Engineer: The target is a DUF1499 domain-containing protein from rosids, possibly just one domain of it.

Target sequence: MWNYNGGRKKPVNREVAMEELLQVIKSTKPDKFTPRIMEIKNDYVRVEYEGPILGFVDDVEFWFPPGKDSLVEYRSASRLGSFDFDFNRKRIKALRQELEKKGWASKDSF

Starting binder sequence: MSELEEELLRDARALVRAARRRPVRDAAMREDDDYVFMTTWEYFVGDDDDGERIPLSDDEIRDLIRRMRRLRRALQ

Predicted starting complex, target first:
């Protein structure tokens, strides 16, 4: 779980945090997977990550739980189960590192 | 791209499509299956942005194609 104000002195609202998230998603291609934003709602984003050449697709979701200020939940999962090859973990780590530059914080070890 | 490389690419894409249709819980894959996908990935894509793609001989490519077809049949 991430906190989009945990690393900054001047908190931002959810709308600004969402824009920061979308910018990082669009600019980050871990393991050369290309993001395609499939759905945006006020409190939710779903992204498909398509691997180059071979057609792997992974799903990533972000959710801003109601009543929990500054928190974001995430899930990254492969459609191919046993063929993950650590892409999901590396992807979450790469996104987290870029978001931390913008003032987000995480308790995750990766 | 050579005809052998084109064949490998077609078979790899077909295997990825076939594997997508299985529920995750029903997928029982051996370590050799991971080798096939990772070796093909490193051959076509590489392991970083400017990374070293691995070289494969024609015999190695033919072996990957045989393994992919075997895996795809097992996913039926």
């Amino acid at each position: 779980m991430w906190n989009y104000n945990g690393g900054r002195k001047k908190p931002v609202n959810r709308e600004v945090a969402m824009e920061e998230l979308l910018q990082v998603i669009k600019s980050t291609k871990p393991d050369k997977f290309t993001p395609r934003i499939m759905e945006i709602k006020n409190d939710y984003v779903r992204v498909e990550y398509e691997g180059p050449i071979l057609g792997f697709v992974d799903d990533v979701e972000f959710w801003f739980p109601p009543g929990k200020d500054s928190l974001v939940e995430y899930r990254s999962a492969s459609r191919l189960g046993s063929f993950d090859f650590d892409f999901n973990r590396k992807r979450i780590k790469a996104l987290r590192q870029e978001l931390e530059k913008k003032g987000w914080a995480s308790k995750d070890s990766f | 791209m050579s005809e052998l490389e084109e064949e490998l690419l077609r078979d790899a894409r077909a295997l990825v499509r076939a594997a997508r249709r299985r529920p995750v819980r029903d997928a029982a894959m051996r370590e050799d299956d991971d080798y096939v996908f990772m070796t093909t990935w490193e051959y076509f894509v590489g392991d970083d942005d400017d990374g070293e793609r691995i070289p494969l001989s024609d015999d190695e490519i033919r072996d990957l194609i045989r393994r992919m077809r075997r895996l795809r049949r097992a996913l039926q």

Analyst: All structures and binding effects here are computed estimates that experiments would have to confirm.

Engineer: Tighter or looser binding after mutating the binder's Arg13 to Met, Arg22 to Leu and Val45 to Glu?

Analyst: Looser, by prediction, so we keep the starting design. The first helix and following loop lose positive charges, and the second helix gains a negative one. Neither design has a reliable position on the target, so contacts cannot explain the difference.

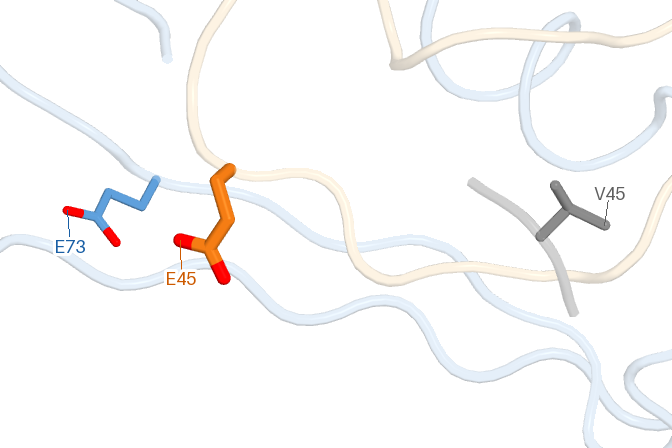
Val45 to Glu near target Glu73, with the old binder laid onto the new pose; close-ups show old side chains in gray, new ones in orange and target residues in blue. The close-ups each come from a single predicted structure, whose polar contacts are dashed; the description keeps to bonds found in a majority of the models.

Engineer: How do Ala12 to Arg and Arg13 to Lys affect recognition of the target?

Analyst: Predicted recognition suffers, and both are dropped. In the first helix, position 12 becomes large and charged, while position 13 keeps its charge but loses arginine's broad hydrogen-bonding tip. The binding arrangement remains too uncertain to blame either.

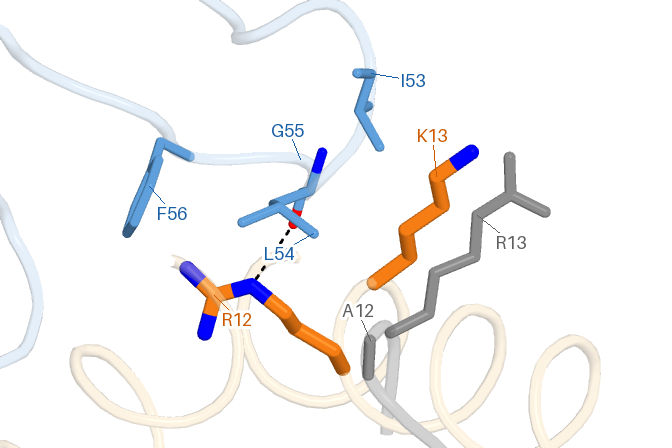
Ala12 to Arg and Arg13 to Lys, with target Ile53, Leu54, Gly55 and Phe56.

Engineer: In short, what is the expected effect of Arg13 to Val, Asp34 to Leu and Trp41 to Ile?

Analyst: They are expected to diminish binding, so the starting design stays. Oily side chains replace charges on both helices, and the second helix loses a large aromatic ring. With no trustworthy placement before or after, the cause is unclear.

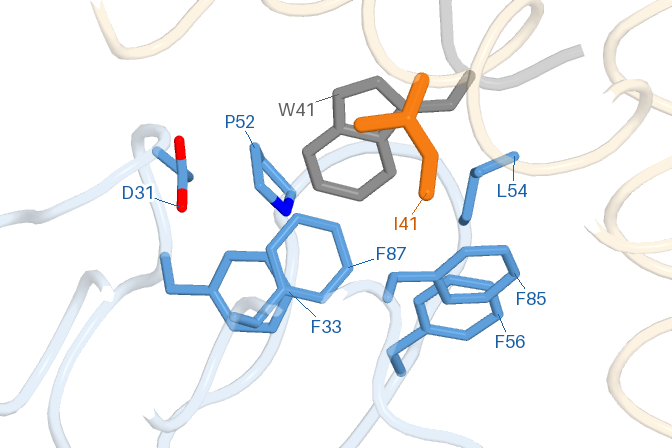
Trp41 to Ile, with target residues including Phe33, Pro52, Leu54, Phe56 and Phe87.

Engineer: Characterise the binding outcome of Val24 to Ile and Ala27 to Leu.

Analyst: Predicted binding is essentially unchanged, and neither is kept. Adding hydrophobic bulk to the connecting loop and the second helix still leaves the binder without a defined seat.

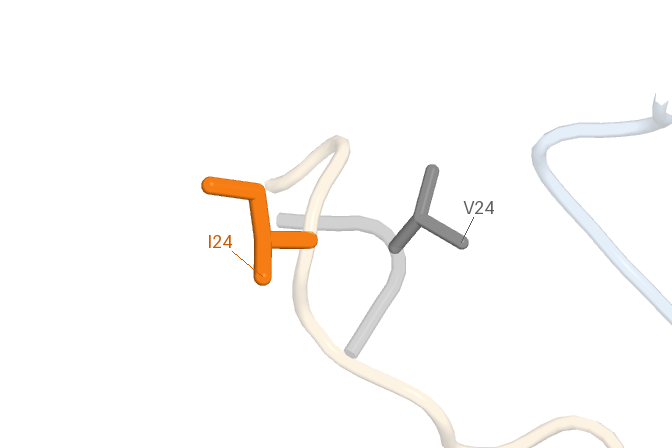
Val24 to Ile, with the old binder laid onto the new pose and no target residue near enough to draw.

Engineer: Would the variant with Arg13 to Leu and Val24 to Trp bind less well than the best design so far?

Analyst: Yes, less well in the prediction, so we stay with the start. This removes a charge from the first helix and puts a large ring in the loop, but there are no dependable contacts to interpret.

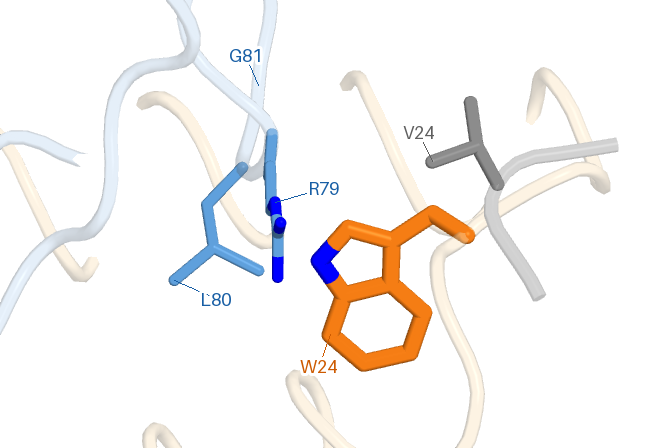
Val24 to Trp beside target Arg79, Leu80 and Gly81, with the old binder laid onto the new pose.

Engineer: Tighter or looser after Asp48 to Arg?

Analyst: Tighter, as modelled, and this becomes the best design so far. The binder now has a credible placement. Arg48, in the loop after the second helix, hydrogen-bonds to the backbone of target Phe85 and rests against target Phe87, while its own backbone hydrogen-bonds to target Lys90. Arginine probably suits this spot because it offers reach, a surface to lay against a ring and hydrogen-bond donors, which aspartate lacks.

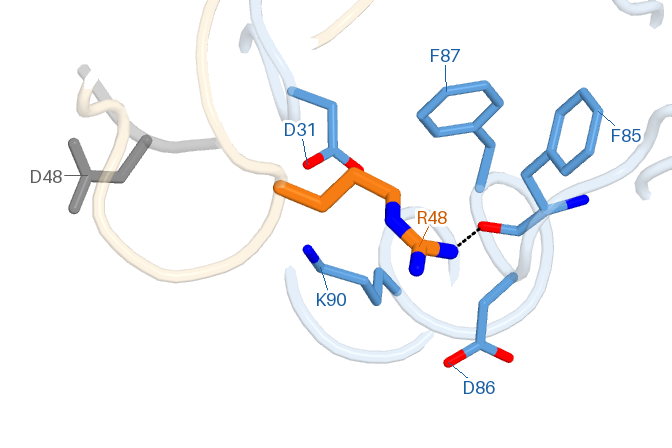
Asp48 to Arg with target Asp31, Phe85, Asp86, Phe87 and Lys90, the old binder laid onto the new pose.

Engineer: What does Asp49 to Ser do to recognition?

Analyst: Computed recognition looks essentially the same, so Asp49 stays. This loop residue forms a salt bridge with target Lys90, whereas serine makes no lasting contact. The backbone hydrogen bond from binder Arg48 to that lysine also goes. These links apparently add little, perhaps because water competes for the same groups.

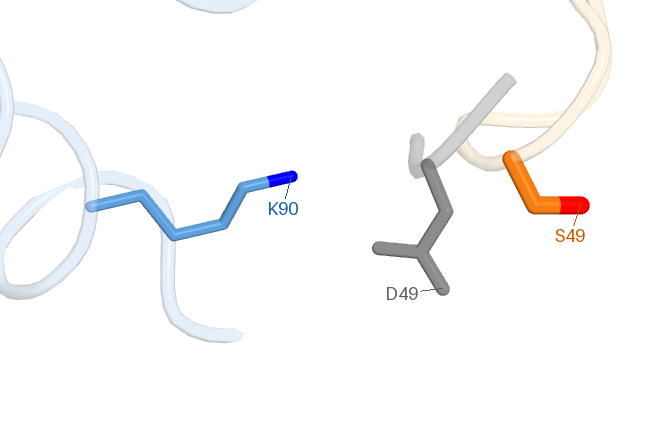
Asp49 to Ser, with target Lys90.

Engineer: Briefly, what should we expect from Ala19 to Leu, Phe44 to His and Val45 to Ile?

Analyst: Diminished binding is expected, and none is kept. Before the mutations, Ala19 in the first helix meets target Leu80. In the second helix, Phe44 lies against target Ile53, and Val45 touches target Pro52 and hydrogen-bonds through its backbone to target Lys32. Afterwards the placement is uncertain. Histidine may be too polar for an isoleucine partner, or the larger side chains may crowd the fit.

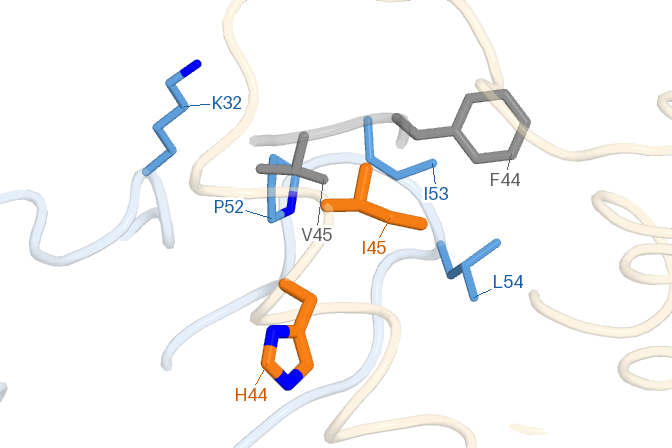
Phe44 to His and Val45 to Ile, with target Lys32, Pro52, Ile53 and Leu54.

Engineer: How would you characterise binding after Ala12 to Pro, Val24 to Ala and Arg30 to Glu?

Analyst: Severely impaired in the prediction, so all are discarded. Ala12 grazes target Leu54, Val24 brushes target Ser82 and Phe83, and Arg30 in the second helix leans on that serine. The variant has no clear docking position. Proline tends to break helices and is a natural suspect, but the trimmed loop residue and the charge reversal could also contribute.

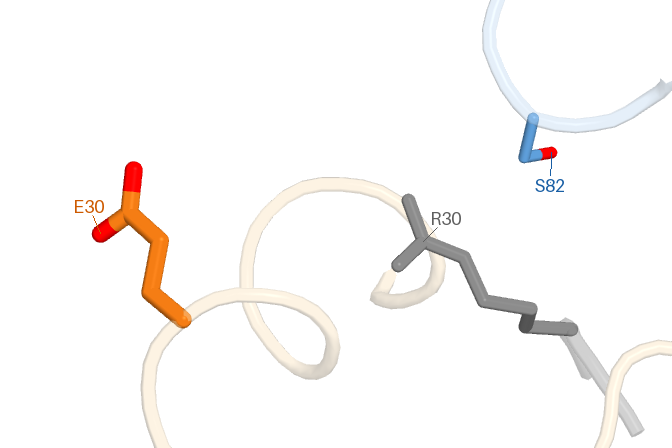
Arg30 to Glu with target Ser82, the variant laid onto the earlier design's pose.

Engineer: Would Arg20 to Val, Asp34 to Arg and Thr40 to Ile bind less well than the best design so far?

Analyst: No, this candidate is predicted to bind better, and all three carry forward. Arg20 in the first helix sits near target Arg79, positive beside positive. Valine removes that repulsion and nestles against target Val57 and Arg79. In the second helix, position 34 switches from target Phe85 to Phe83, and position 40 keeps its contact with target Leu54, now with an oilier side chain.

Elsewhere, binder Pro23 reaches target Arg79, and binder Asp26 hydrogen-bonds to target Ser82. Binder Arg30, Phe37 and Trp41 lose touch with target Ser82, Phe85 and Leu54, respectively. Relieving the repulsion is a plausible benefit, but no mutation can take sole credit.

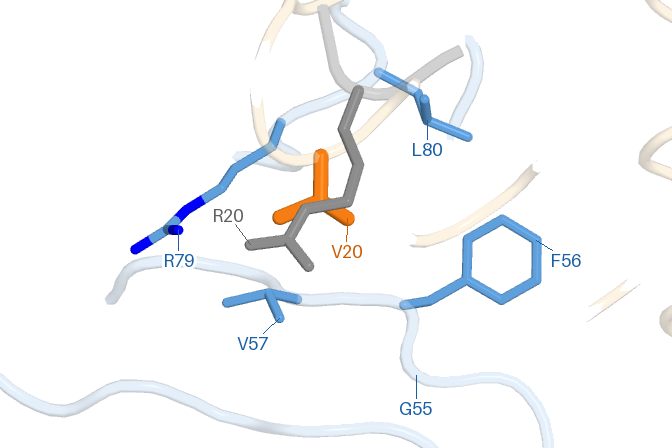
Arg20 to Val, with target Gly55, Phe56, Val57, Arg79 and Leu80.

Engineer: Tighter or looser with Ala12 to Ser, Arg34 to Met and Phe37 to Arg?

Analyst: Much looser, by prediction, and none is kept. Ala12 skims target Leu54, Arg34 lies along target Phe83, and Phe37 in the second helix presses against target Phe56 and Leu80. The variant no longer settles convincingly. A charge on that oily patch could be costly, though the other mutations cloud the attribution.

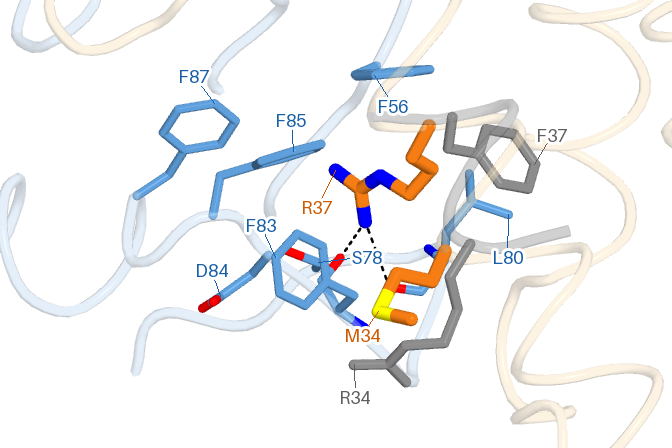
Arg34 to Met and Phe37 to Arg, with target residues including Phe56, Leu80, Phe83 and Phe85.

Engineer: How does recognition respond to Leu9 to Ile?

Analyst: Predicted recognition suffers greatly, so this candidate is set aside. Leu9 in the first helix has only glancing contact with target Ile53 and Leu54, yet with isoleucine the whole placement becomes doubtful. The side chains are equal in size and differ in branching. Such light contacts don't explain so large a drop.

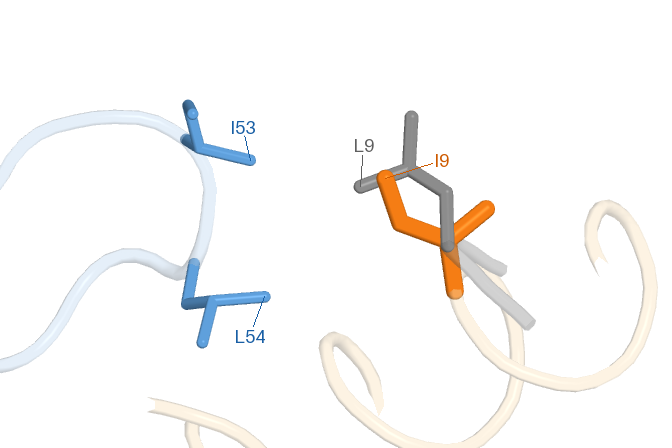
Leu9 to Ile, with target Ile53 and Leu54.

Engineer: What is the expected effect of Arg13 to Tyr, Phe37 to Ile and Val45 to Phe?

Analyst: They are expected to diminish binding sharply, and none carries forward. Arg13 hydrogen-bonds to the backbone of target Ile53, Phe37 covers target Phe56 and Leu80, and Val45 fits against target Pro52, Ile53 and Leu54. No reliable arrangement survives. Positions 37 and 45 stay hydrophobic, so shape may matter there, but losing the arginine could also account for it.

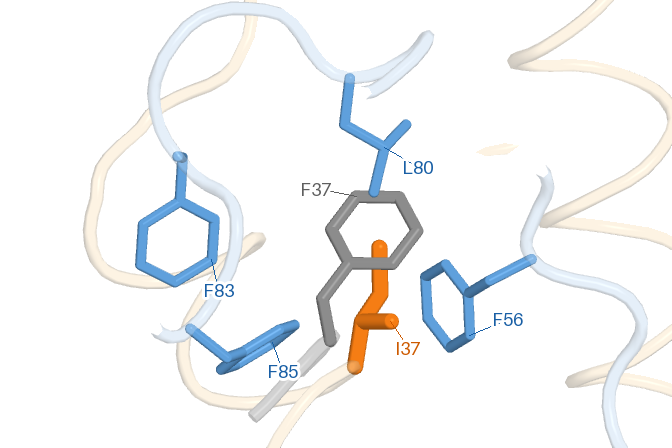
Phe37 to Ile with target Phe56, Leu80, Phe83 and Phe85, the variant laid onto the earlier design's pose.

Engineer: Characterise the outcome of Ala12 to Leu.

Analyst: Heavily impaired binding is predicted, so Ala12 stays. Alanine only just reaches target Leu54, and leucine leaves the binder's position unresolved. Arginine, proline and serine here also appear in poorer candidates, though alongside other mutations. The site may need something both small and helix-friendly.

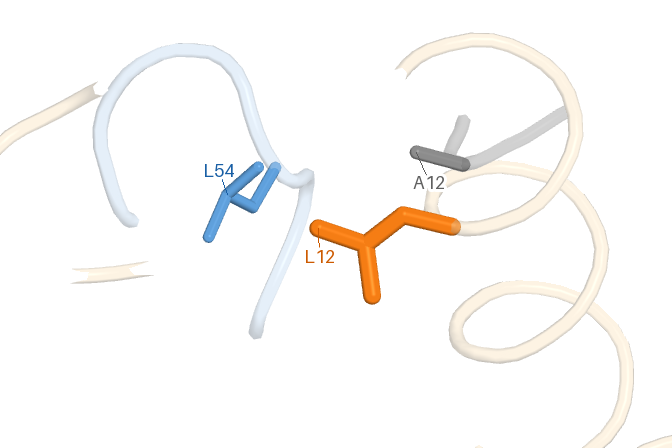
Ala12 to Leu, with target Leu54.

Engineer: Would Ala19 to Thr, Asp26 to Asn and Phe37 to Lys bind less well than the best design so far?

Analyst: Yes, far less well as modelled, and they are dropped. Ala19 lightly touches target Arg79 and Leu80, Asp26 in the loop hydrogen-bonds to the side chain and backbone of target Ser82, and Phe37 meets target Phe56 and Leu80. The variant cannot be placed with confidence. Arginine, isoleucine and lysine at position 37 all accompany steep losses, suggesting the ring matters, though none is tested alone.

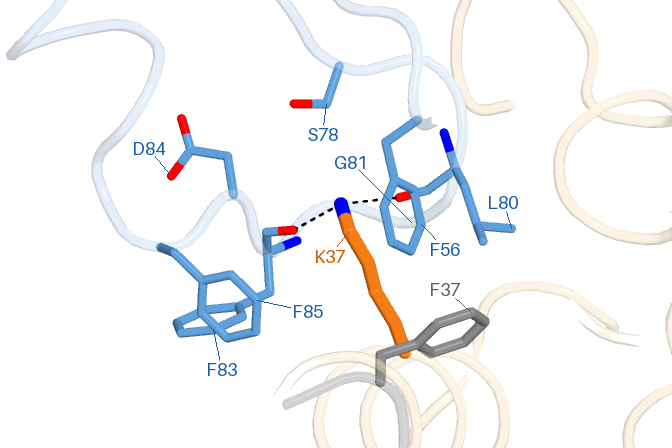
Phe37 to Lys, with target residues including Phe56, Leu80, Phe83 and Phe85.

Engineer: Tighter or looser with Leu9 to Ile and Asp33 to Thr together?

Analyst: Much tighter, by prediction, and both join the best design so far. Asp33 in the second helix has no stable contact, whereas Thr33 sits against target Phe83. Ile9 now rests on target Ile53, where leucine only grazed. The binder shifts: its Val20 gains target Leu80, its Val24 target Phe83, and its Arg30 target Ser82. Meanwhile, its Val16 leaves target Leu54 and Gly55, and its Val20 leaves target Val57.

Since Leu9 to Ile alone does badly, Asp33 to Thr makes the difference here, probably because an uncharged, methyl-bearing side chain suits an aromatic neighbour. Whether it would help without Ile9 is unknown.

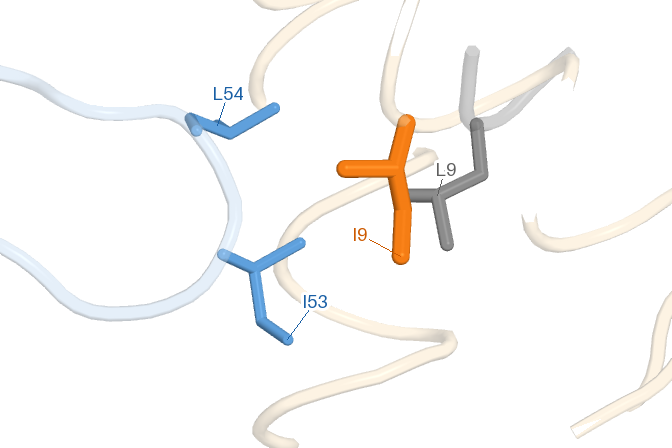
Leu9 to Ile, with target Ile53 and Leu54.

Engineer: What does Arg13 to Tyr do to recognition on its own?

Analyst: Computed recognition suffers badly, so Arg13 stays. Arginine hydrogen-bonds to the backbone of target Ile53 and lies against target Leu54. Tyrosine touches both, plus target Gly55, but loses the hydrogen bond. Binder Val16 gains target Leu54 and binder Val45 gains target Ile53, while binder Ile9 and Trp41 lose target Ile53 and Leu54, respectively. The added surface seems a poor trade for arginine's bond and fit. Every replacement here, even lysine, occurs in a poorer candidate, though only tyrosine is isolated.

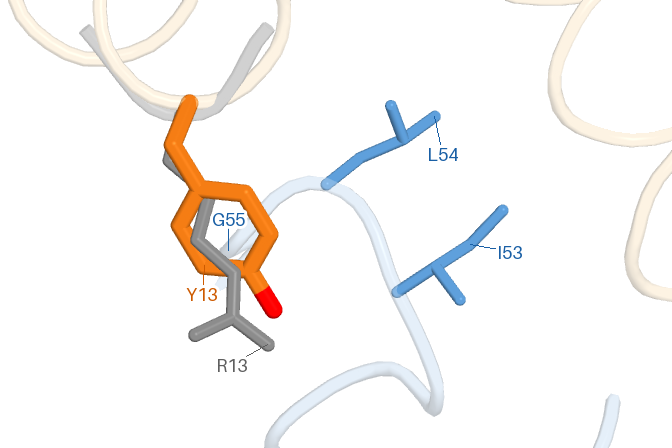
Arg13 to Tyr, with target Ile53, Leu54 and Gly55.

Engineer: Which design is best overall?

Analyst: The one carrying Leu9 to Ile, Arg20 to Val, Asp33 to Thr, Asp34 to Arg, Thr40 to Ile and Asp48 to Arg. It has a confidently modelled interface and is predicted to bind far better than the start.

Final sequence: MSELEEELIRDARALVRAAVRRPVRDAAMREDTRYVFMTIWEYFVGDRDDGERIPLSDDEIRDLIRRMRRLRRALQ

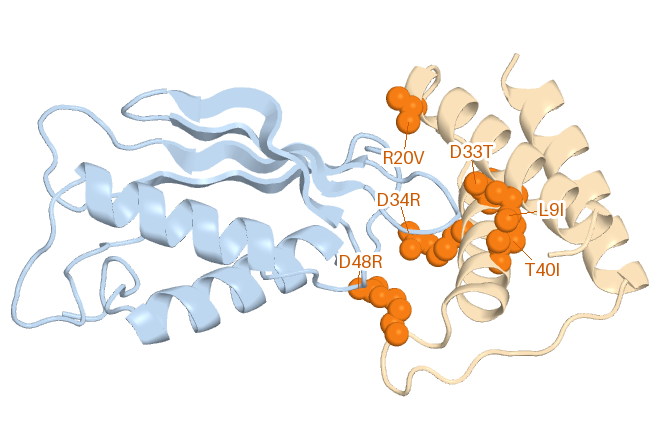
The final complex, with the target pale blue, the binder pale orange and side chains that differ from the start as orange spheres.

Engineer: What does this target want from a binder?

Analyst: The predictions favor hydrophobic coverage of its loops. Centrally, binder Phe37 meets target Phe56, Leu80 and Phe85, while binder Trp41 spans target Phe33, Pro52, Leu54, Phe56 and Phe87. Binder Ile9, Ile40, Phe44 and Val45 line the target's Pro52 to Leu54 stretch. Binder Val16 and Met38 add cover on target Phe56 and Phe85. Uncharged residues are favored at binder position 20, beside target Arg79, and at 24 and 33, against target Phe83.

They also favor arginines that pair surface contact with a backbone hydrogen bond: binder Arg13 to target Ile53, Arg34 to target Asp84, and Arg48 to target Phe85. Arg48 also forms a salt bridge with target Asp31, despite lying near the target's positive Lys90.

The predictions argue against aspartate at binder positions 33 and 48, bulk at 12 and replacing Arg13. More tentatively, they argue against losing the ring at 37 or placing a positive charge at 20, next to target Arg79.